Scientist: The target is Nonstructural protein: MKLNVYVIRDQRTCFMTPTFDYNDQSAIRNFEHAVLQKESLFNSHAEDYSIYRIGEYDNQTGIISPEVSPVLILDGKDFGSFKEVH
The starting nanobody, numbered sequentially along its chain, is: QVQLQESGGGLVQPGGSLRLSCAASGLTSSKYLTSWYRQAPGKERELVATTSSSTGSIQYADSVKGRFTISRDNAKNTVSLQMNSLKPEDTAVYYCNLFYYYNRRGVEYWGQGTQVTVSS

Predicted structure:
Amino acid sequence: MKLNVYVIRDQRTCFMTPTFDYNDQSAIRNFEHAVLQKESLFNSHAEDYSIYRIGEYDNQTGIISPEVSPVLILDGKDFGSFKEVH
Amino acid sequence: QVQLQESGGGLVQPGGSLRLSCAASGLTSSKYLTSWYRQAPGKERELVATTSSSTGSIQYADSVKGRFTISRDNAKNTVSLQMNSLKPEDTAVYYCNLFYYYNRRGVEYWGQGTQVTVSS
């Protein structure tokens, strides 16, 4: 089975520890939950973070196959930018 | 209120092509993810393709890579799925899904689905 490999980047520092997920949409929803559950951004805001897909992991072979370069899938600046019309 | 209208499904022979469309109305932002999912009888719903209007990123399921192409028309708020080289295993109800953040919370909308049948 192949999983996708994702990283969150803090604009001020670096890419964080990678995580695995089935697809981009699931990864983005997990990113949302992490930010909202803390409510506190500690010394940062959601807009300081972005999430990238960086490769695949095959759990049958143990092989990680990277993307040519990290693919930005959500910019944190888009987090909370929407307003639904009442 | 956001509403999604799917079109383009139908009956097609193996090796044929179909183009699905998903028109969105009621959007107040251009920053969202649009995805196509499909569900065959007796199977779990699976992601087929995703595109981000925010970053331009695209992802396909392995089973459709090279055969399906997702594309956007921002002027019409329409996302399309061009399906080529169709196989019987592509038979399913195809759903349009739209996801975006509203006030830092995820909001999700689904279309009603369009049937695609690939059969002789």

Colleague: All structures and binding effects here are predictions rather than measurements, and they may be mistaken.

Scientist: True or false: R to H at position 104, in the binder's CDR3, would cost predicted binding.

Colleague: The starting design has no reliable pose, so R104 has no known partner. True, binding is predicted to fall. The variant has no reliable pose either, leaving the cause unclear.

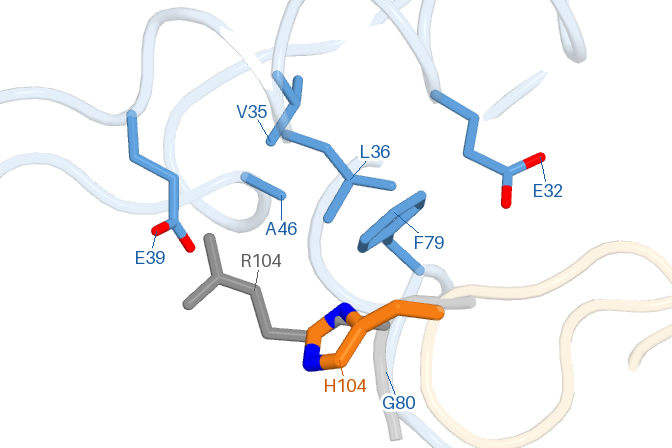
R to H at position 104 near target E32, L36 and E39, with the old side chain gray, the new one orange and target residues blue. These views use one predicted model apiece and draw its polar contacts as dashes; a bond that most other predictions lack is treated as absent in the text.

Scientist: Give a verdict on Y to R at position 32, I to L at 58 and Y to V at 101, one in each CDR: tighter, looser or the same?

Colleague: Again there are no dependable starting contacts. Looser, by prediction. No convincing pose emerges, and no single replacement can be blamed.

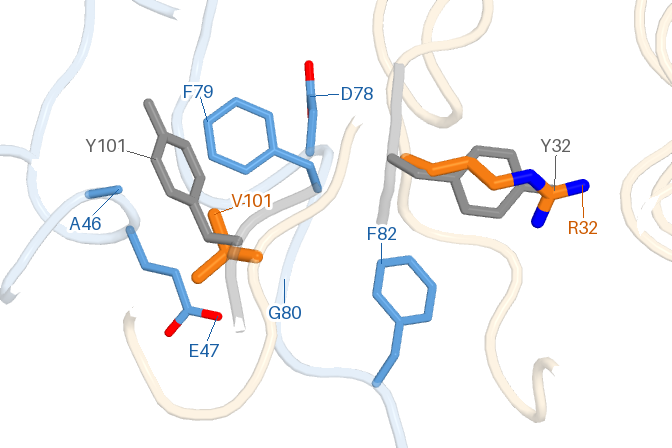
Y to V at position 101 and Y to R at 32 near target E47, D78 and F79, with the old binder laid onto the new pose.

Scientist: So if I introduce Y to N at position 101 alone, does predicted binding go down?

Colleague: Yes, it drops. With neither version confidently placed, contacts cannot say why.

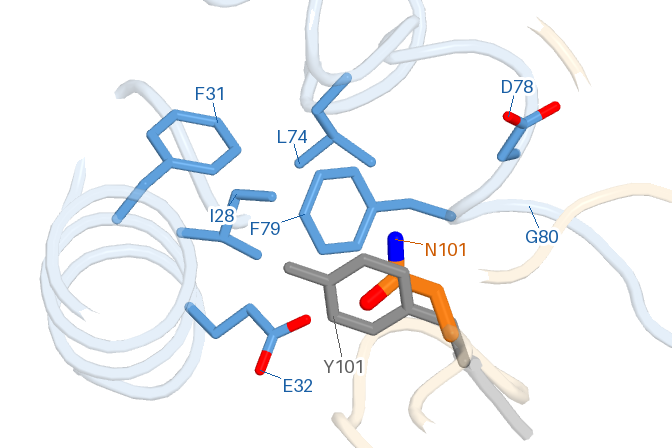
Y to N at position 101 near target I28, E32 and F79.

Scientist: Does S to W at position 57, in CDR2, help or hurt?

Colleague: The serine's partners are likewise unknown. It is predicted to hurt, and the pose stays uncertain. The starting design remains the incumbent.

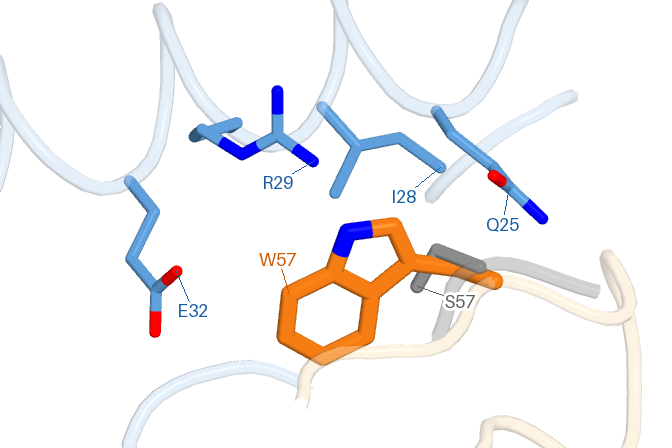
S to W at position 57 near target Q25, I28 and R29, with the old binder laid onto the new pose.

Scientist: Would ordering S to N at position 52, S to A at 57 and Y to R at 102 give me a better binder?

Colleague: None of the old residues has an established contact. Yes, a better predicted binder, and the new incumbent. A pose now appears: in CDR2, N52 hydrogen-bonds to the backbone of target I73 and A57 grazes target V71, L72 and I73, while CDR3's R102 brushes target F82 and E84. Anchoring to that strand may help, but the three share the credit.

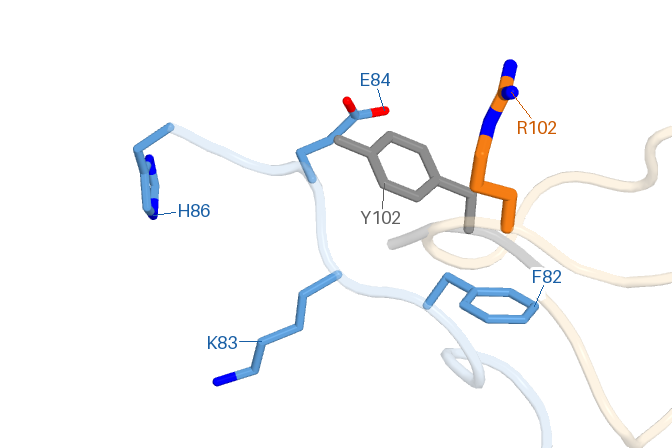
Y to R at position 102 near target F82 and E84.

Scientist: How would you characterise the impact on the bound state of R to H at position 105, where the arginine lies against target L36?

Colleague: The modelled bound state is about as stable, so the incumbent stays. H105 makes no lasting contact. Some neighbouring contacts go, but binder Y101 gains a hydrogen bond to target E32 and binder R104 a salt bridge to target E39, perhaps compensating.

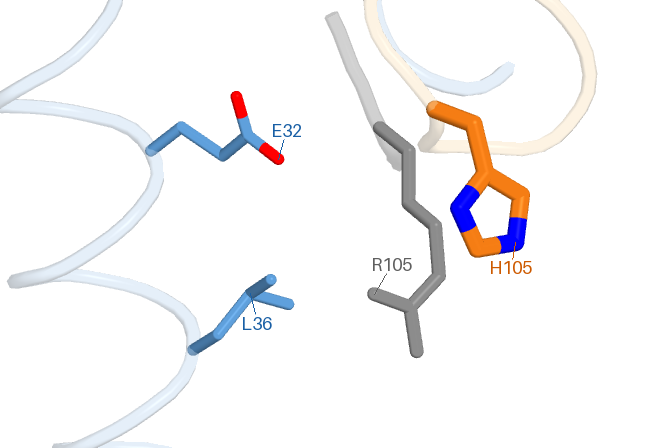
R to H at position 105 near target E32 and L36.

Scientist: True or false: T to F at position 55, Y to R at 101 and N to R at 103 would cost binding.

Colleague: T55 rests on target L72 and I73, hydrogen-bonding to the L72 backbone. Y101 sits against target I28, E32, L74 and F79, bonding to the I28 backbone, and N103 skims target G80 and F82. True, much predicted binding is lost, along with any reliable pose. Charge may suit Y101's largely hydrophobic patch poorly, though it isn't tested alone.

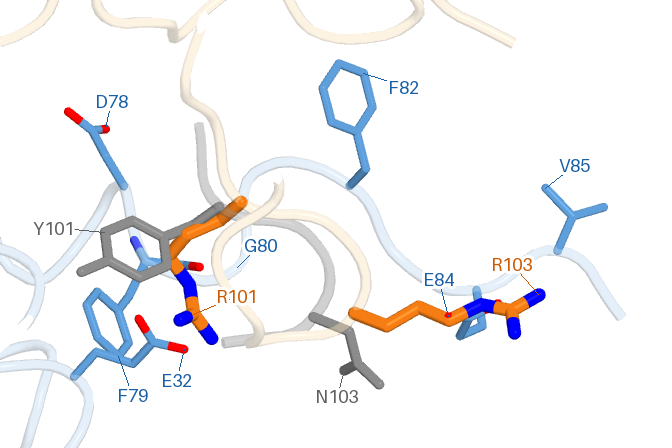
Y to R at position 101 and N to R at 103 near target E32, F79 and F82, with the variant laid onto the incumbent's pose.

Scientist: And your verdict on just T to L at position 55, beside that same target strand?

Colleague: Much looser, as modelled, with no trustworthy pose. Like phenylalanine, leucine is larger than threonine and has no hydroxyl for the backbone of target L72. Either difference could matter.

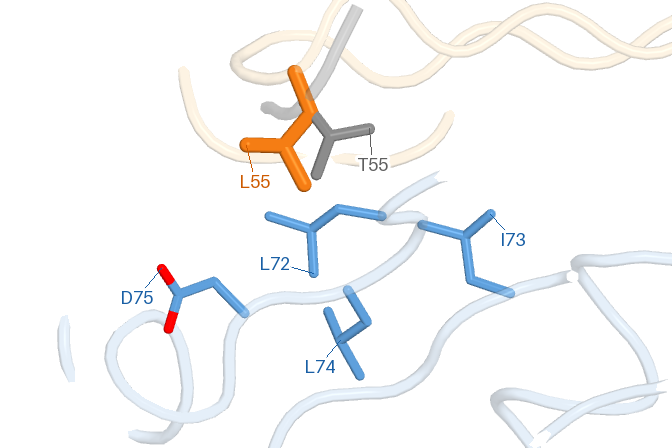
T to L at position 55 near target L72 and I73.

Scientist: K31, in CDR1, packs against target D78 and forms a salt bridge with it. If I introduce K to D at position 31, does binding go down?

Colleague: Yes, predicted binding drops steeply and the pose becomes uncertain. Repulsion between two carboxylates probably takes the place of an attraction.

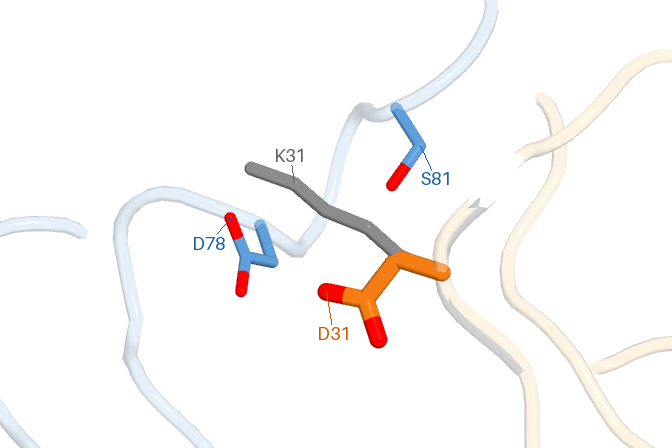
K to D at position 31 near target D78 and S81, with the variant laid onto the incumbent's pose.

Scientist: G106, in CDR3, hydrogen-bonds through its backbone to target E32. Does G to R at position 106 help or hurt?

Colleague: It helps greatly in the prediction, and this variant becomes the incumbent. R106 forms a salt bridge with E32 on the target's helix, despite the like charge of target R29 nearby. Binder S35 and T50 gain hydrogen bonds to target Q25, and framework L47 settles against it, while a few packing contacts elsewhere go. The charge pair plausibly seats the binder better along this helix.

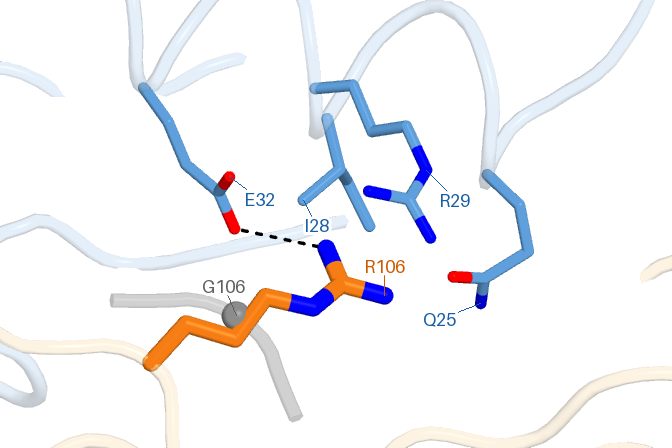
G to R at position 106 near target Q25, R29 and E32.

Scientist: R102 now lies on target F82 and pairs with target E84. Would ordering R to D at position 102 give me a better binder?

Colleague: No, an equivalent one by prediction, so arginine stays. D102 only grazes target S81, which suggests that the lost salt bridge to this target loop contributes little.

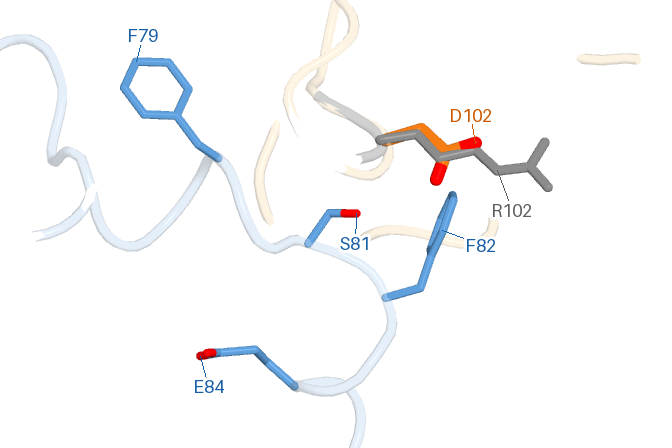
R to D at position 102 near target S81, F82 and E84.

Scientist: How do S to Y at position 35, T to P at 50 and Y to L at 101 affect the bound state?

Colleague: S35 and T50 hydrogen-bond to target Q25. Y101 now bonds to target E32 and packs against it, L74 and F79. The modelled bound state is heavily destabilised, with no dependable pose. Disrupting both bonds to Q25 could contribute, but the effects are entangled.

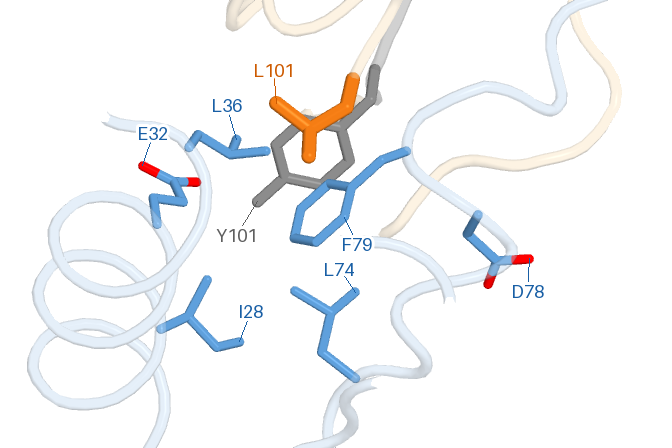
Y to L at position 101 near target E32, L74 and F79, with the variant laid onto the incumbent's pose.

Scientist: True or false: S to N at position 29, K to G at 31 and S to D at 35, all in CDR1, would cost binding.

Colleague: Those residues touch target F82, D78 and Q25 respectively. True, the predicted loss is large. D35 still bonds to Q25 and also packs against it, but N29 and G31 hold no steady contact. The missing salt bridge to D78 is a likely contributor.

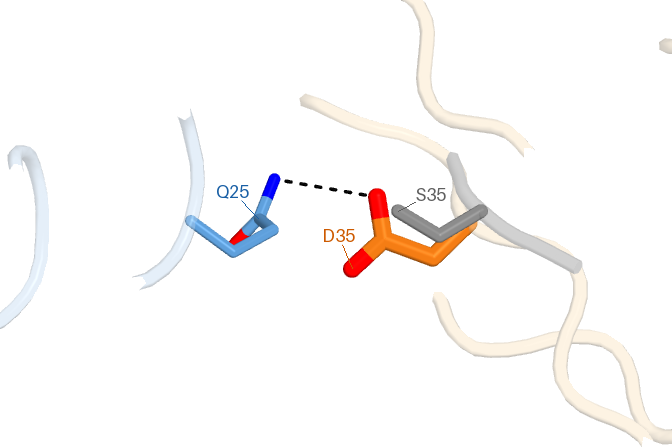
S to D at position 35 near target Q25.

Scientist: Tighter, looser or the same for K to V at position 31, N to L at 103 and E to Q at 108?

Colleague: K31 pairs with target D78, N103 brushes target F79, and E108 pairs with target R29. Far looser is the prediction, without a credible pose. Two salt bridges are removed together, so neither can be singled out.

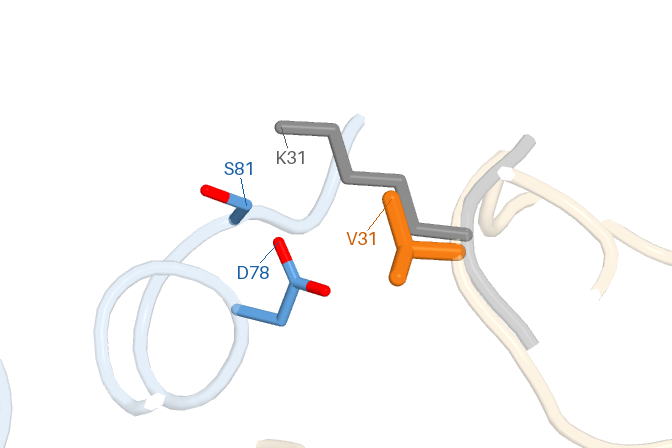
K to V at position 31 near target D78 and S81, with the variant laid onto the incumbent's pose.

Scientist: If I introduce Y to L at position 101 by itself, where tyrosine meets target E32, L74 and F79, does binding go down?

Colleague: Yes, computed binding drops. Leucine packs against the same three residues but cannot hydrogen-bond to E32. Tyrosine's hydroxyl, and perhaps its ring, seems to add something beyond hydrophobic bulk.

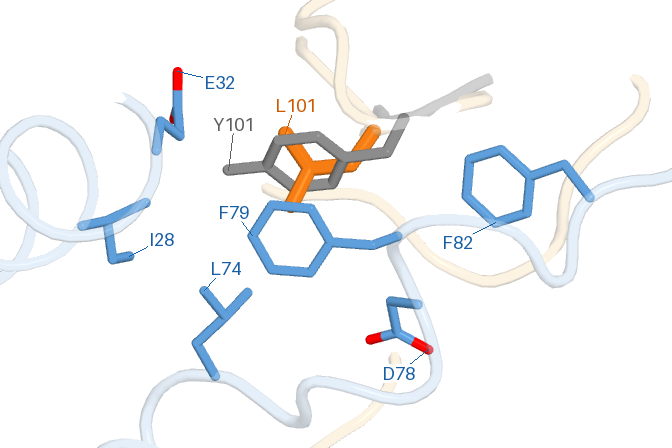
Y to L at position 101 near target E32, L74 and F79.

Scientist: N52 hydrogen-bonds to the backbone of target I73. Does N to Y at position 52 help or hurt?

Colleague: It is predicted to hurt badly. Y52 lies on target I73 and L74 and bonds to target D78, but the backbone bond is gone, as is binder Q59's packing on target R53. The bulky ring may keep CDR2 from fitting closely along the strand.

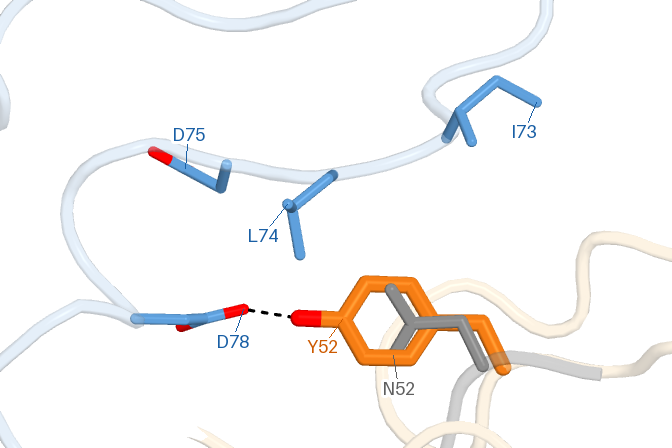
N to Y at position 52 near target I73, L74 and D78.

Scientist: Would ordering S to D at position 29, A to T at 57 and Y to T at 101 improve on the incumbent?

Colleague: S29 touches target F82, A57 touches target I73, and Y101 covers target E32, L74 and F79. No, a much worse predicted binder, with no reliable pose. Threonine is probably too short to stand in for tyrosine, though the other replacements may also count.

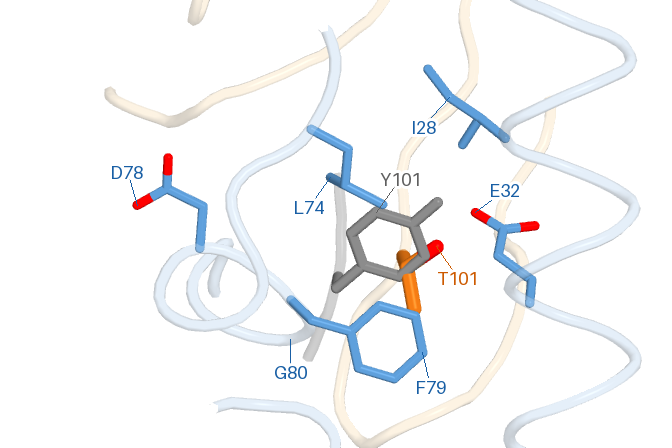
Y to T at position 101 near target E32, L74 and F79.

Scientist: What do T to A at position 34, F to L at 99 and R to G at 106 do to the bound state?

Colleague: T34 has no steady partner, F99 rests on target Q25 and I28, and R106 pairs with target E32. The predicted bound state is strongly destabilised. A34 still has no partner, L99 merely grazes target Q25 and R29, and G106 returns to its backbone bond with E32. Contacts shift elsewhere too, with binder T50 releasing Q25. Undoing the helpful arginine probably explains part of the loss.

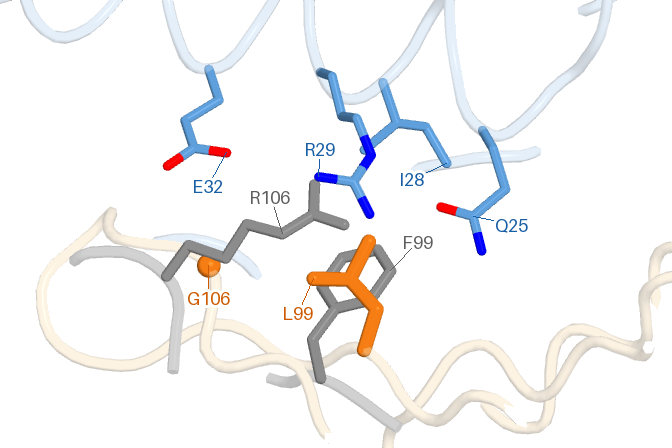
R to G at position 106 and F to L at 99 near target Q25, I28 and E32.

Scientist: L33, in CDR1, only lightly touches target Q25, I28, I73 and L74. True or false: L to A at position 33 would cost binding.

Colleague: True, predicted binding falls sharply and no firm pose remains. Such light contacts hardly explain that. Leucine may fill space between the target's helix and strand, or support the binder's own loops.

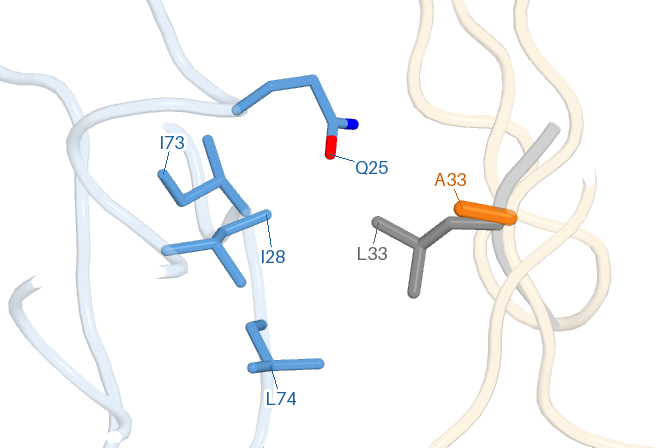
L to A at position 33 near target Q25, I28, I73 and L74, with the variant laid onto the incumbent's pose.

Scientist: Which design is best overall?

Colleague: The one carrying S to N at position 52, S to A at 57, Y to R at 102 and G to R at 106. It is predicted to bind far better than the start, with moderate confidence in its interface: QVQLQESGGGLVQPGGSLRLSCAASGLTSSKYLTSWYRQAPGKERELVATTNSSTGAIQYADSVKGRFTISRDNAKNTVSLQMNSLKPEDTAVYYCNLFYYRNRRRVEYWGQGTQVTVSS

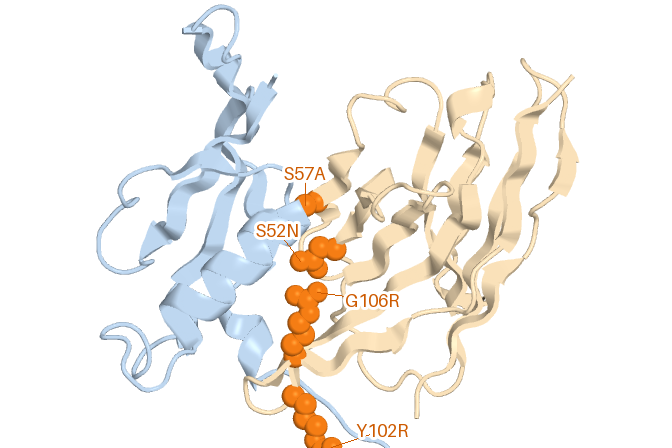
The final complex, with the target pale blue, the binder pale orange and side chains that differ from the start as orange spheres.

Scientist: What does this target want from a binder?

Colleague: The predictions favor positive charges at binder positions 31 and 106, facing target D78 and E32. They favor compact polar side chains at 52 and 55 that bond to the backbone of target I73 and L72, tyrosine at 101 for E32 and the hydrophobic patch at L74 and F79, and leucine at 33.

Binder S35, T50 and F99 around target Q25, and binder E108 opposite target R29, also look worth keeping, though none is tested alone. Positions 102 and 105 each tolerate the one replacement tried in isolation. The predictions argue against an acid at 31, bulk at 52 or 55, and smaller side chains at 33 or 101.